The target is 50S ribosomal protein L14e from Candidatus Bathyarchaeota archaeon.

Target sequence: MPRDVLRPGRICMITRGRDRGKKCVIVGVVDDSHVLVTGPKELNGVKRGRKNIIHLMPLDETVKIRVNSRDETVLAAIEKSGLKQFMTELVRIEKPR

Starting minibinder sequence: QLSPPLKKLIELYRKSIEYYFSKKKDKKKAERLLEEAEKSPLRKQFPEFDKEIKKIRKEFFGQ

The predicted pose of the binder on its target:
Amino acid sequence: MPRDVLRPGRICMITRGRDRGKKCVIVGVVDDSHVLVTGPKELNGVKRGRKNIIHLMPLDETVKIRVNSRDETVLAAIEKSGLKQFMTELVRIEKPR
Amino acid sequence: QLSPPLKKLIELYRKSIEYYFSKKKDKKKAERLLEEAEKSPLRKQFPEFDKEIKKIRKEFFGQ
Repeated sequence: MPRDVLRPGRICMITRGRDRGKKCVIVGVVDDSHVLVTGPKELNGVKRGRKNIIHLMPLDETVKIRVNSRDETVLAAIEKSGLKQFMTELVRIEKPR
Repeated sequence: QLSPPLKKLIELYRKSIEYYFSKKKDKKKAERLLEEAEKSPLRKQFPEFDKEIKKIRKEFFGQ
């Protein structure tokens, strides 16, 4: 099915739960409602794992990876794209209301 | 009509386009995301997907 916004390498903001405000990279689609994501953990604390797509907001930024890329490959792609700092910045760096 | 997976995909595009357009005030990024959706082969395969993408363009960038 269509996966342009959910393609491997799409960067998203996490909008719910423990990781709220952090960013992640989509590494694959699990089913109609879930994707596999990673920060990776070593970069910003987001462990590789499944997220419901309704708890994500896709962002304009992407990196080039293959589906199911390992975290080390994802980290290298982030570094190659110059997005290392971007991935560590919280979306709510300004004061919450 | 639209299947649930296609509905969800449209909703994700709308959510991120609205975020950039309305909250970030970054119309360029909002339009880049819309252009990504407009280049999707799904527009040819699913006329209802095409219709919804056109609605998004009209809503945020239409004249």

Nothing here was measured in a binding experiment; the structures and outcomes are all computational predictions.

## Trial 1: Lys15 to Asn

With Lys15 swapped to Asn in helix 1, the binder is predicted to bind far worse. The lysine hydrogen bonds to the backbone of the target's Ile54 and Leu56 and lies against Met57, whereas the variant cannot be placed reliably on the target. Asparagine can also donate hydrogen bonds, but it is probably too short to do the same job. The starting design remains the current lead.

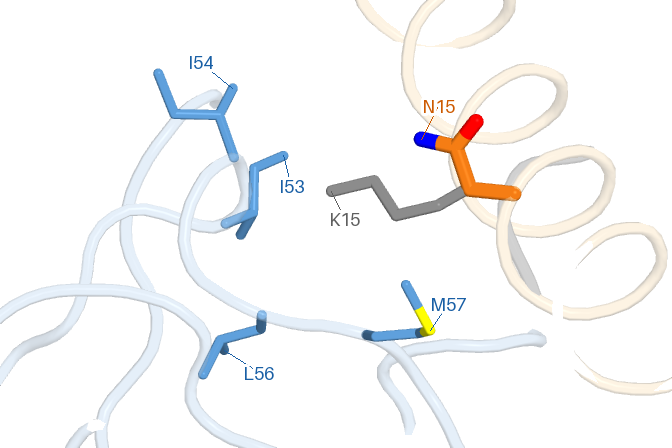
Lys15 to Asn near target Ile53, Ile54, Leu56 and Met57, with the old side chain in gray, the new one in orange and the target's residues in blue. Each close-up shows one of several predicted models, with close polar atoms joined by dashes; the text goes by what most predictions agree on, which may be fewer bonds.

## Trial 2: Leu9 to Met

Swapping Leu9 to Met in helix 1 leaves predicted affinity essentially unchanged. Leucine rests against the target's Pro2 and Val5, while methionine meets Arg3 instead. Binder Ser16 gains a hydrogen bond to the backbone of target Pro58, but binder Lys8 and Tyr13 lose their packing against target Ile53 and Asp4, respectively. The gains and losses seem to cancel, and the swap is not kept.

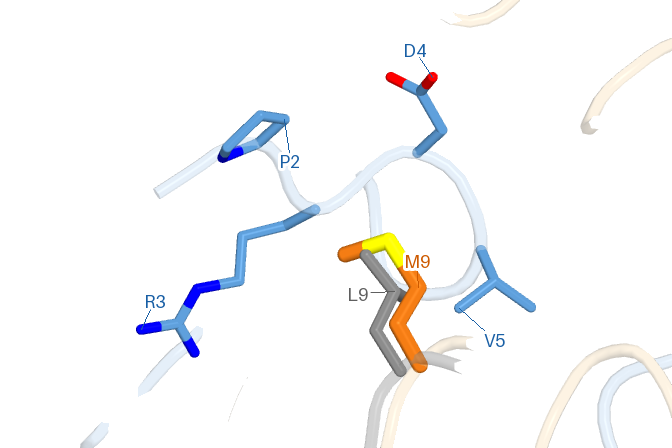
Leu9 to Met beside target Pro2, Arg3, Asp4 and Val5.

## Trial 3: Arg32 to Ala

When Arg32 in helix 2 goes to Ala, predicted affinity decreases sharply. The arginine forms a salt bridge with the target's Asp60, and without it no dependable complex emerges. Alanine has neither the charge nor the reach to pair with that carboxylate, which suggests that the bridge is an important anchor. Arg32 stays.

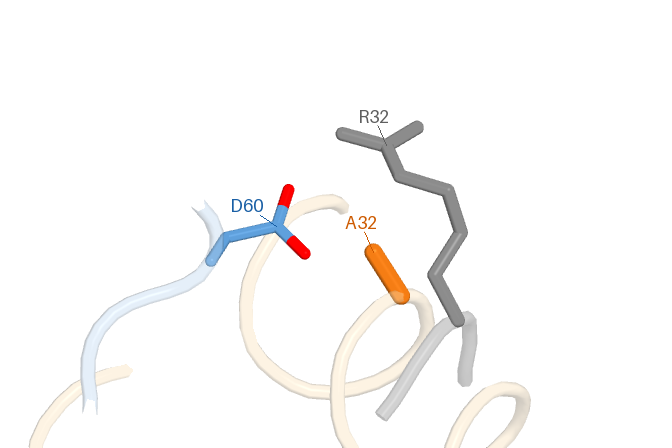
Arg32 to Ala, shown with target Asp60.

## Trial 4: Tyr19 to Phe

Tyr19 to Phe, in helix 1, gives a design that is predicted to bind more tightly. Both rings sit against the target's Met57, so the contacts alone do not explain the gain. The swap removes only a hydroxyl, and a less polar ring may be easier to bury beside a methionine. This design becomes the current lead.

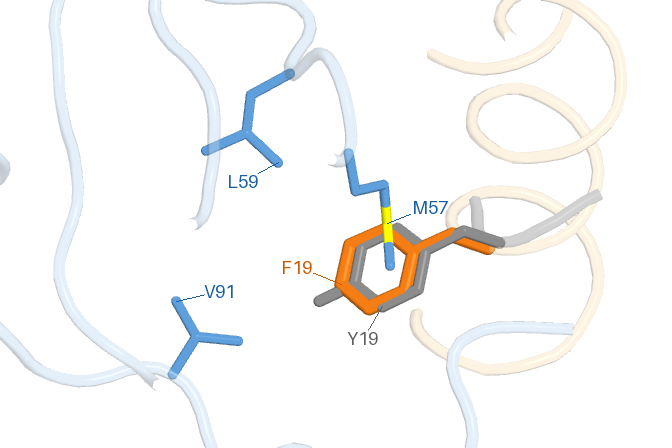
Tyr19 to Phe next to target Met57, Leu59 and Val91.

## Trial 5: Phe19 to Lys

Changing the new Phe19 to Lys has a strongly negative predicted effect. The ring that covered target Met57 is gone, and the binder no longer has a well-defined position. A flexible, charged side chain is probably a poor substitute on this nonpolar patch. The current lead keeps Phe19.

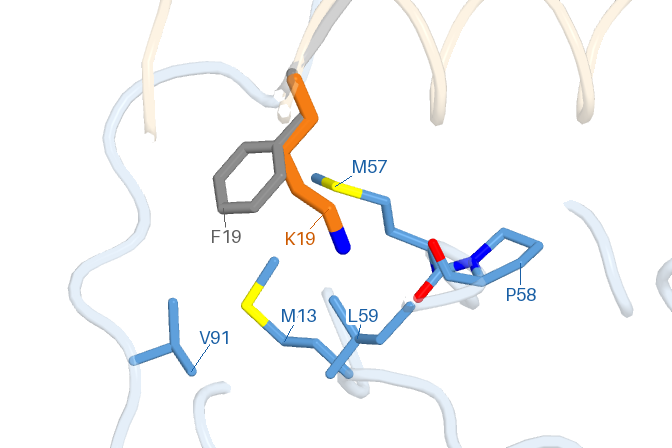
Phe19 to Lys, overlaid on the earlier design's pose, near target Met13, Met57, Leu59 and Val91.

## Trial 6: Leu12 to Ile and Lys39 to Arg

Leu12 to Ile in helix 1 comes together with Lys39 to Arg in helix 2, and the modelled interface improves. Isoleucine keeps leucine's contacts with target Leu6, Ile53 and Pro58 but drops Val5. Neither side chain at binder position 39 touches the target consistently.

Elsewhere, binder Lys8 reaches target Ile54, Phe19 reaches target Val91, and Tyr13 hydrogen bonds to target Asp4 in place of the Val5 backbone. Binder Leu9 loses target Val5, and Lys15 loses its bond to the backbone of target Leu56. The differently branched isoleucine may reseat the helix, but neither swap can be credited alone. Both enter the current lead.

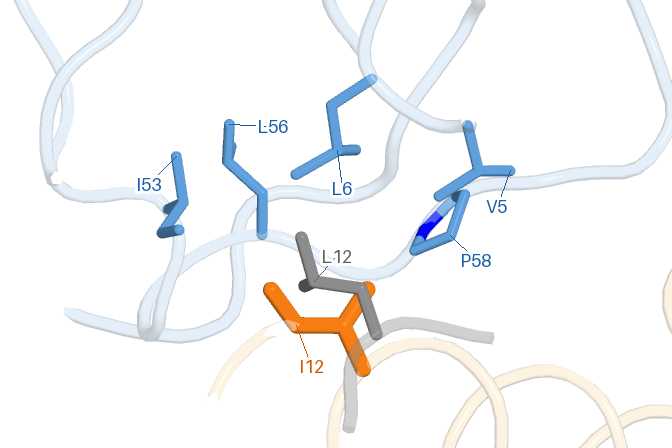
Leu12 to Ile among target Val5, Leu6, Ile53, Leu56 and Pro58.

## Trial 7: Ile12 to Phe

After a swap of Ile12 to Phe, the design is predicted to bind more weakly. The ring actually touches more of the target, adding Val5, Leu56 and Met57 to Leu6, Ile53 and Pro58. However, binder Tyr13 and Ser40 lose their hydrogen bonds to target Asp4, and binder Glu36 loses a salt bridge with target Arg7. The extra bulk may fit only at the expense of the surrounding interface. Ile12 is retained.

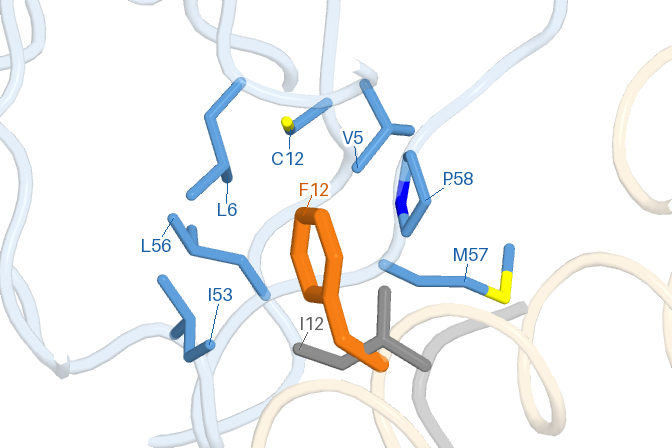
Ile12 to Phe with target Val5, Leu6, Ile53, Leu56, Met57 and Pro58.

## Trial 8: Pro5 to Leu and Lys23 to Asp

With Pro5 to Leu and Lys23 to Asp, at opposite ends of helix 1, the modelled interface deteriorates badly. Leucine meets target Asp32 just as proline does. Lys23 has no lasting contact, and the aspartate only grazes target Ile93 and Glu94. Despite some added nonpolar packing, binder Lys8, Tyr13 and Glu36 lose their polar links to target Ser33, Asp4 and Arg7, respectively.

An acid near Glu94 could be repelled, or removing proline could alter the start of the helix; this trial cannot separate the two. Neither swap is kept.

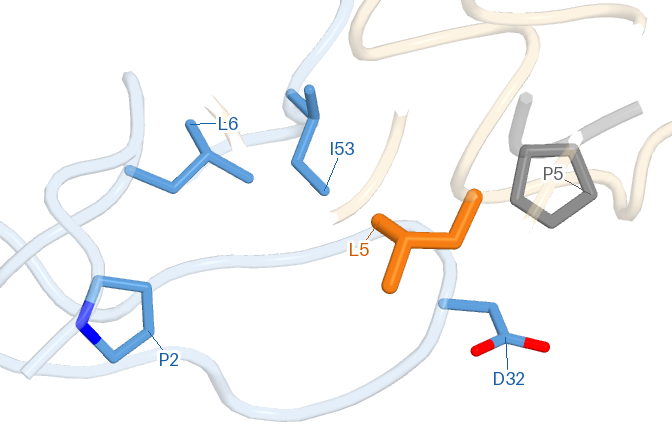
Pro5 to Leu near target Pro2, Leu6, Asp32 and Ile53.

## Trial 9: Ser16 to Leu

Ser16 to Leu, in helix 1, brings a large decrease in predicted affinity. In the current lead, serine sits against target Pro58 and hydrogen bonds to its backbone. The leucine variant finds no convincing binding arrangement, plausibly because it lacks the hydroxyl and needs more room than this spot offers. Ser16 stays.

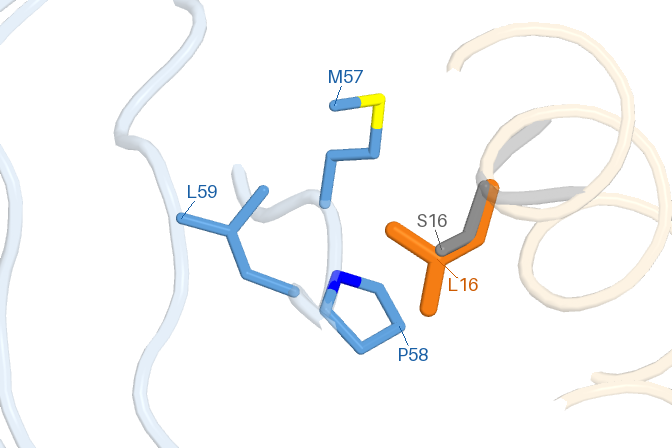
Ser16 to Leu, superimposed on the earlier design's pose, beside target Met57, Pro58 and Leu59.

## Trial 10: Phe19 to Lys on a new background

Phe19 to Lys returns, now alongside Ile12 and Arg39, and is again predicted to bind far worse. Here the phenylalanine spans target Met57 and Val91, while lysine leaves the binder's placement uncertain. The same result on both backgrounds supports the idea that this patch suits a ring better than a charged chain. The swap is discarded.

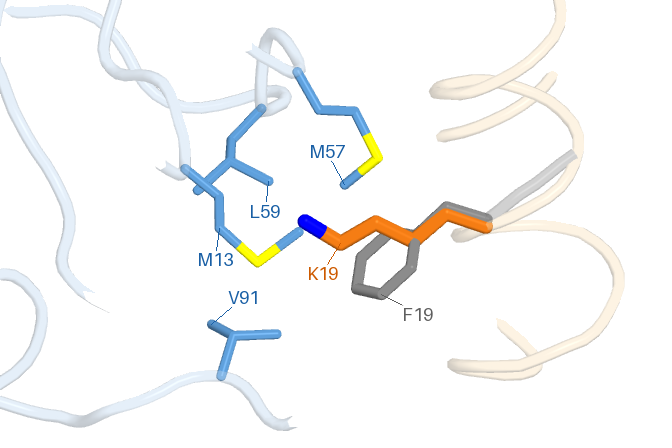
Phe19 to Lys, placed on the earlier design's pose, with target Met13, Met57, Leu59 and Val91.

## Trial 11: Phe19 to Leu

For Phe19 to Leu, the predicted effect is strongly negative. Leucine might seem a reasonable partner for target Met57 and Val91, which the ring contacts, yet it yields no trustworthy complex. Being hydrophobic is apparently not enough. Since tyrosine and phenylalanine both support a defined interface, the broad, flat ring is probably what matters. Phe19 remains.

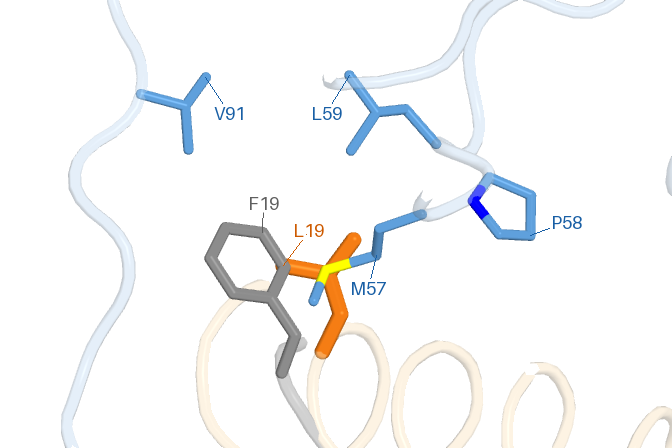
Phe19 to Leu alongside target Met57, Pro58, Leu59 and Val91.

## Trial 12: Tyr13 to Asn

With Tyr13 changed to Asn in helix 1, the binder is predicted to bind much more weakly. Tyrosine lies against target Asp4 and Val5 and hydrogen bonds to Asp4, whereas asparagine keeps only Val5. Binder Ser40 also loses its bond to Asp4, and new contacts from binder Lys15 and Leu33 to target Met57 and Asp60 do not compensate. The small amide likely leaves much of the ring's space unfilled. The current lead is unchanged.

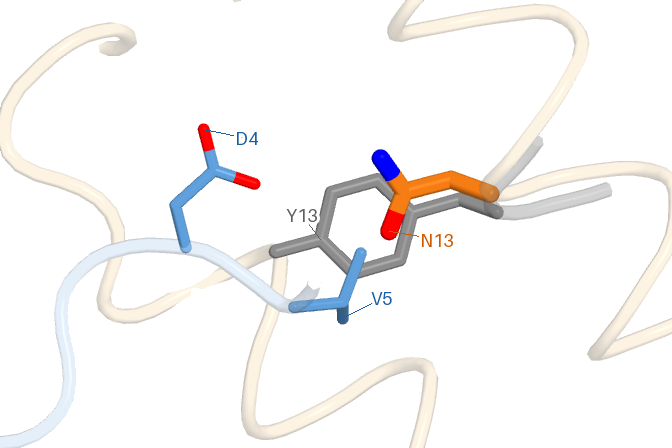
Tyr13 to Asn next to target Asp4 and Val5.

## Trial 13: Ala37 to Val

When Ala37 in helix 2 goes to Val, predicted affinity increases. Alanine makes no consistent contact and valine only brushes target Val5, so the benefit may be indirect, perhaps through packing between the binder's helices. Binder Pro5 now reaches target Met1, and binder Leu9 gains target Val5 and Leu6.

The hydrogen bonds from binder Tyr13 and Ser40 to target Asp4 disappear, as does the bridge from binder Glu36 to target Arg7. These links therefore look dispensable, and their loss is unlikely to be the whole explanation in trials 7, 8 and 12. Val37 joins the current lead.

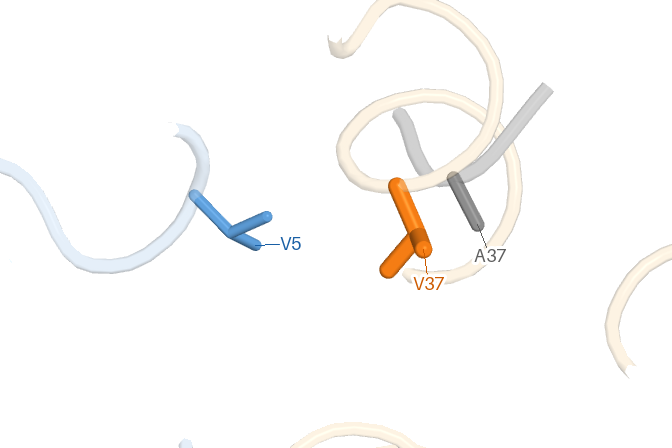
Ala37 to Val, shown with target Val5.

## Trial 14: Tyr20 to Met

Swapping Tyr20 to Met in helix 1 makes the modelled interface deteriorate severely. Tyrosine lies across target Leu59 and Asp60 and hydrogen bonds to the Asp60 backbone. With methionine, the prediction settles on no reliable arrangement. Both the ring and the hydroxyl are removed, so either or both could matter. Tyr20 is kept.

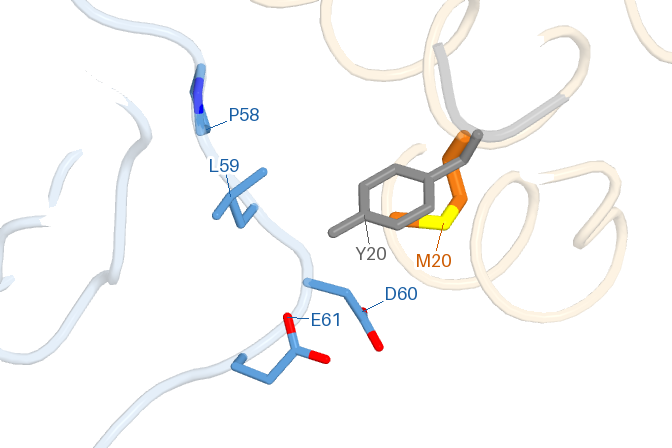
Tyr20 to Met, overlaid on the earlier design's pose, near target Pro58, Leu59, Asp60 and Glu61.

## Trial 15: Lys8 to Val and Tyr13 to Ile

A design combining Lys8 to Val and Tyr13 to Ile, both in helix 1, is predicted to bind worse. Valine preserves lysine's contacts with target Ile53 and Ile54 but cannot make its hydrogen bond to Ser33. Tyr13, which now rests on target Val5, Leu6 and Pro58, gives way to an isoleucine with no persistent contact. Binder Val37 engages target Val5 more fully, but binder Pro5, Leu9 and Glu11 lose target Met1, Val5 and Ile54, respectively. Either swap could be responsible, and neither is carried forward.

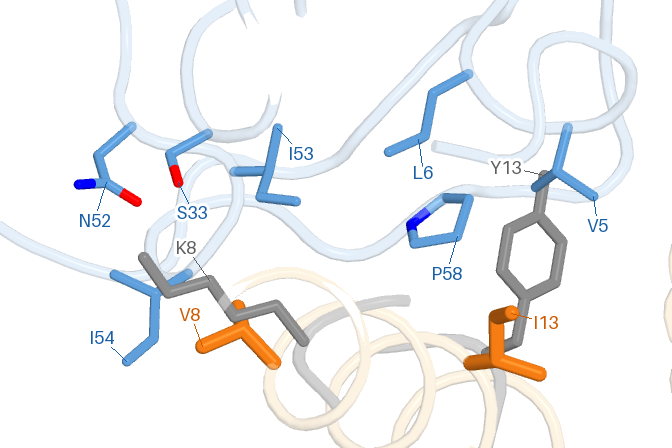
Lys8 to Val and Tyr13 to Ile, with target Val5, Leu6, Ser33, Ile53, Ile54 and Pro58.

## Trial 16: Ser16 to Val

On changing Ser16 to Val, predicted affinity decreases steeply. Serine's hydrogen bond to the backbone of target Pro58 is no longer possible, and the variant cannot be positioned with confidence. Valine is smaller than the leucine of trial 9, so this site seems to need the hydroxyl, a very small side chain, or both. The current lead stands.

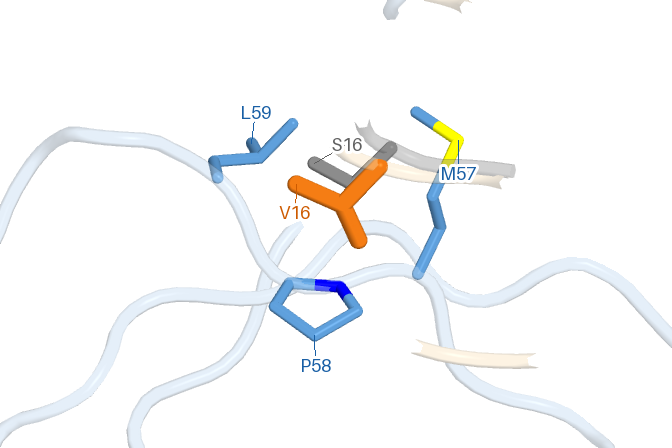
Ser16 to Val, superimposed on the earlier design's pose, with target Met57, Pro58 and Leu59.

## Trial 17: Lys23 to Arg and Glu36 to Leu

Together, Lys23 to Arg in helix 1 and Glu36 to Leu in helix 2 have a large negative predicted effect. Position 23 trades a glancing contact with target Ile93 for one with Arg92. At position 36, a salt bridge with target Arg10 gives way to nonpolar contact with Val5. The binder shifts, its Pro5 leaving target Met1 and Asp32 and its Lys8 losing the bond to target Ser33. The missing salt bridge is a plausible cause, but neither swap is tested alone. Both are dropped.

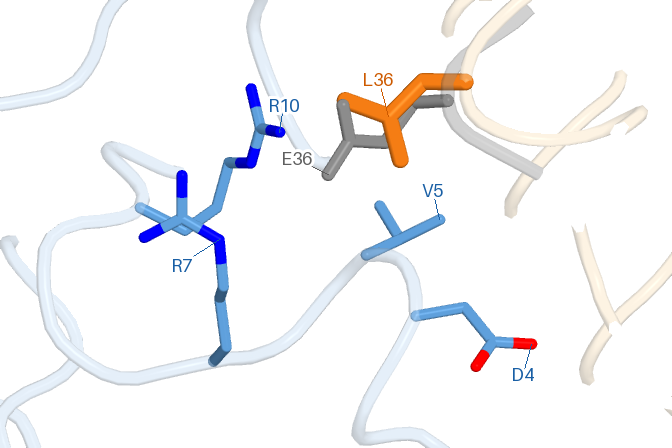
Glu36 to Leu near target Asp4, Val5, Arg7 and Arg10.

## The final design and what the predictions favor

The best design is the one from trial 13, which carries Leu12 to Ile, Tyr19 to Phe, Ala37 to Val and Lys39 to Arg. It is predicted to bind far better than the starting design, and its interface is modelled with confidence.

Final sequence: QLSPPLKKLIEIYRKSIEFYFSKKKDKKKAERLLEEVERSPLRKQFPEFDKEIKKIRKEFFGQ

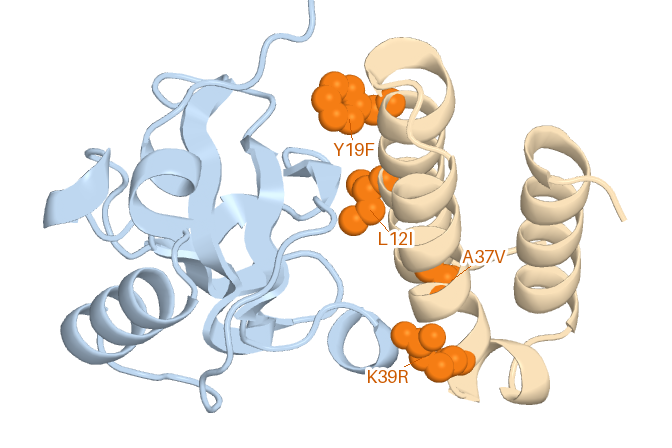
The final complex, with the target in pale blue, the binder in pale orange and the side chains that differ from the start as orange spheres.

The predictions favor a binder whose helix 1 presents a closely fitted, largely nonpolar face. Leu9 and Tyr13 cover the target's N-terminal region around Val5 and Leu6, with valine preferred to alanine nearby at binder position 37. Position 12 suits a medium aliphatic side chain against target Leu6, Ile53 and Pro58. Position 19 calls for an aromatic ring over target Met57 and Val91, with phenylalanine the best of those tried.

Around that face, the predictions favor specific polar side chains: a small Ser16 bonding to the backbone of target Pro58, Tyr20 bonding to the backbone of target Asp60, a long Lys15 beside target Met57, and Arg32 paired with the Asp60 carboxylate. Binder Lys8, Lys29 and Glu36 also pair with target Ser33, Glu61 and Arg10, respectively, though no trial isolates their contributions.

The swaps to avoid, by these predictions, are those that add bulk at binder position 12 or 16, remove the ring at 13, 19 or 20, or replace Lys15 or Arg32 with a short, neutral residue.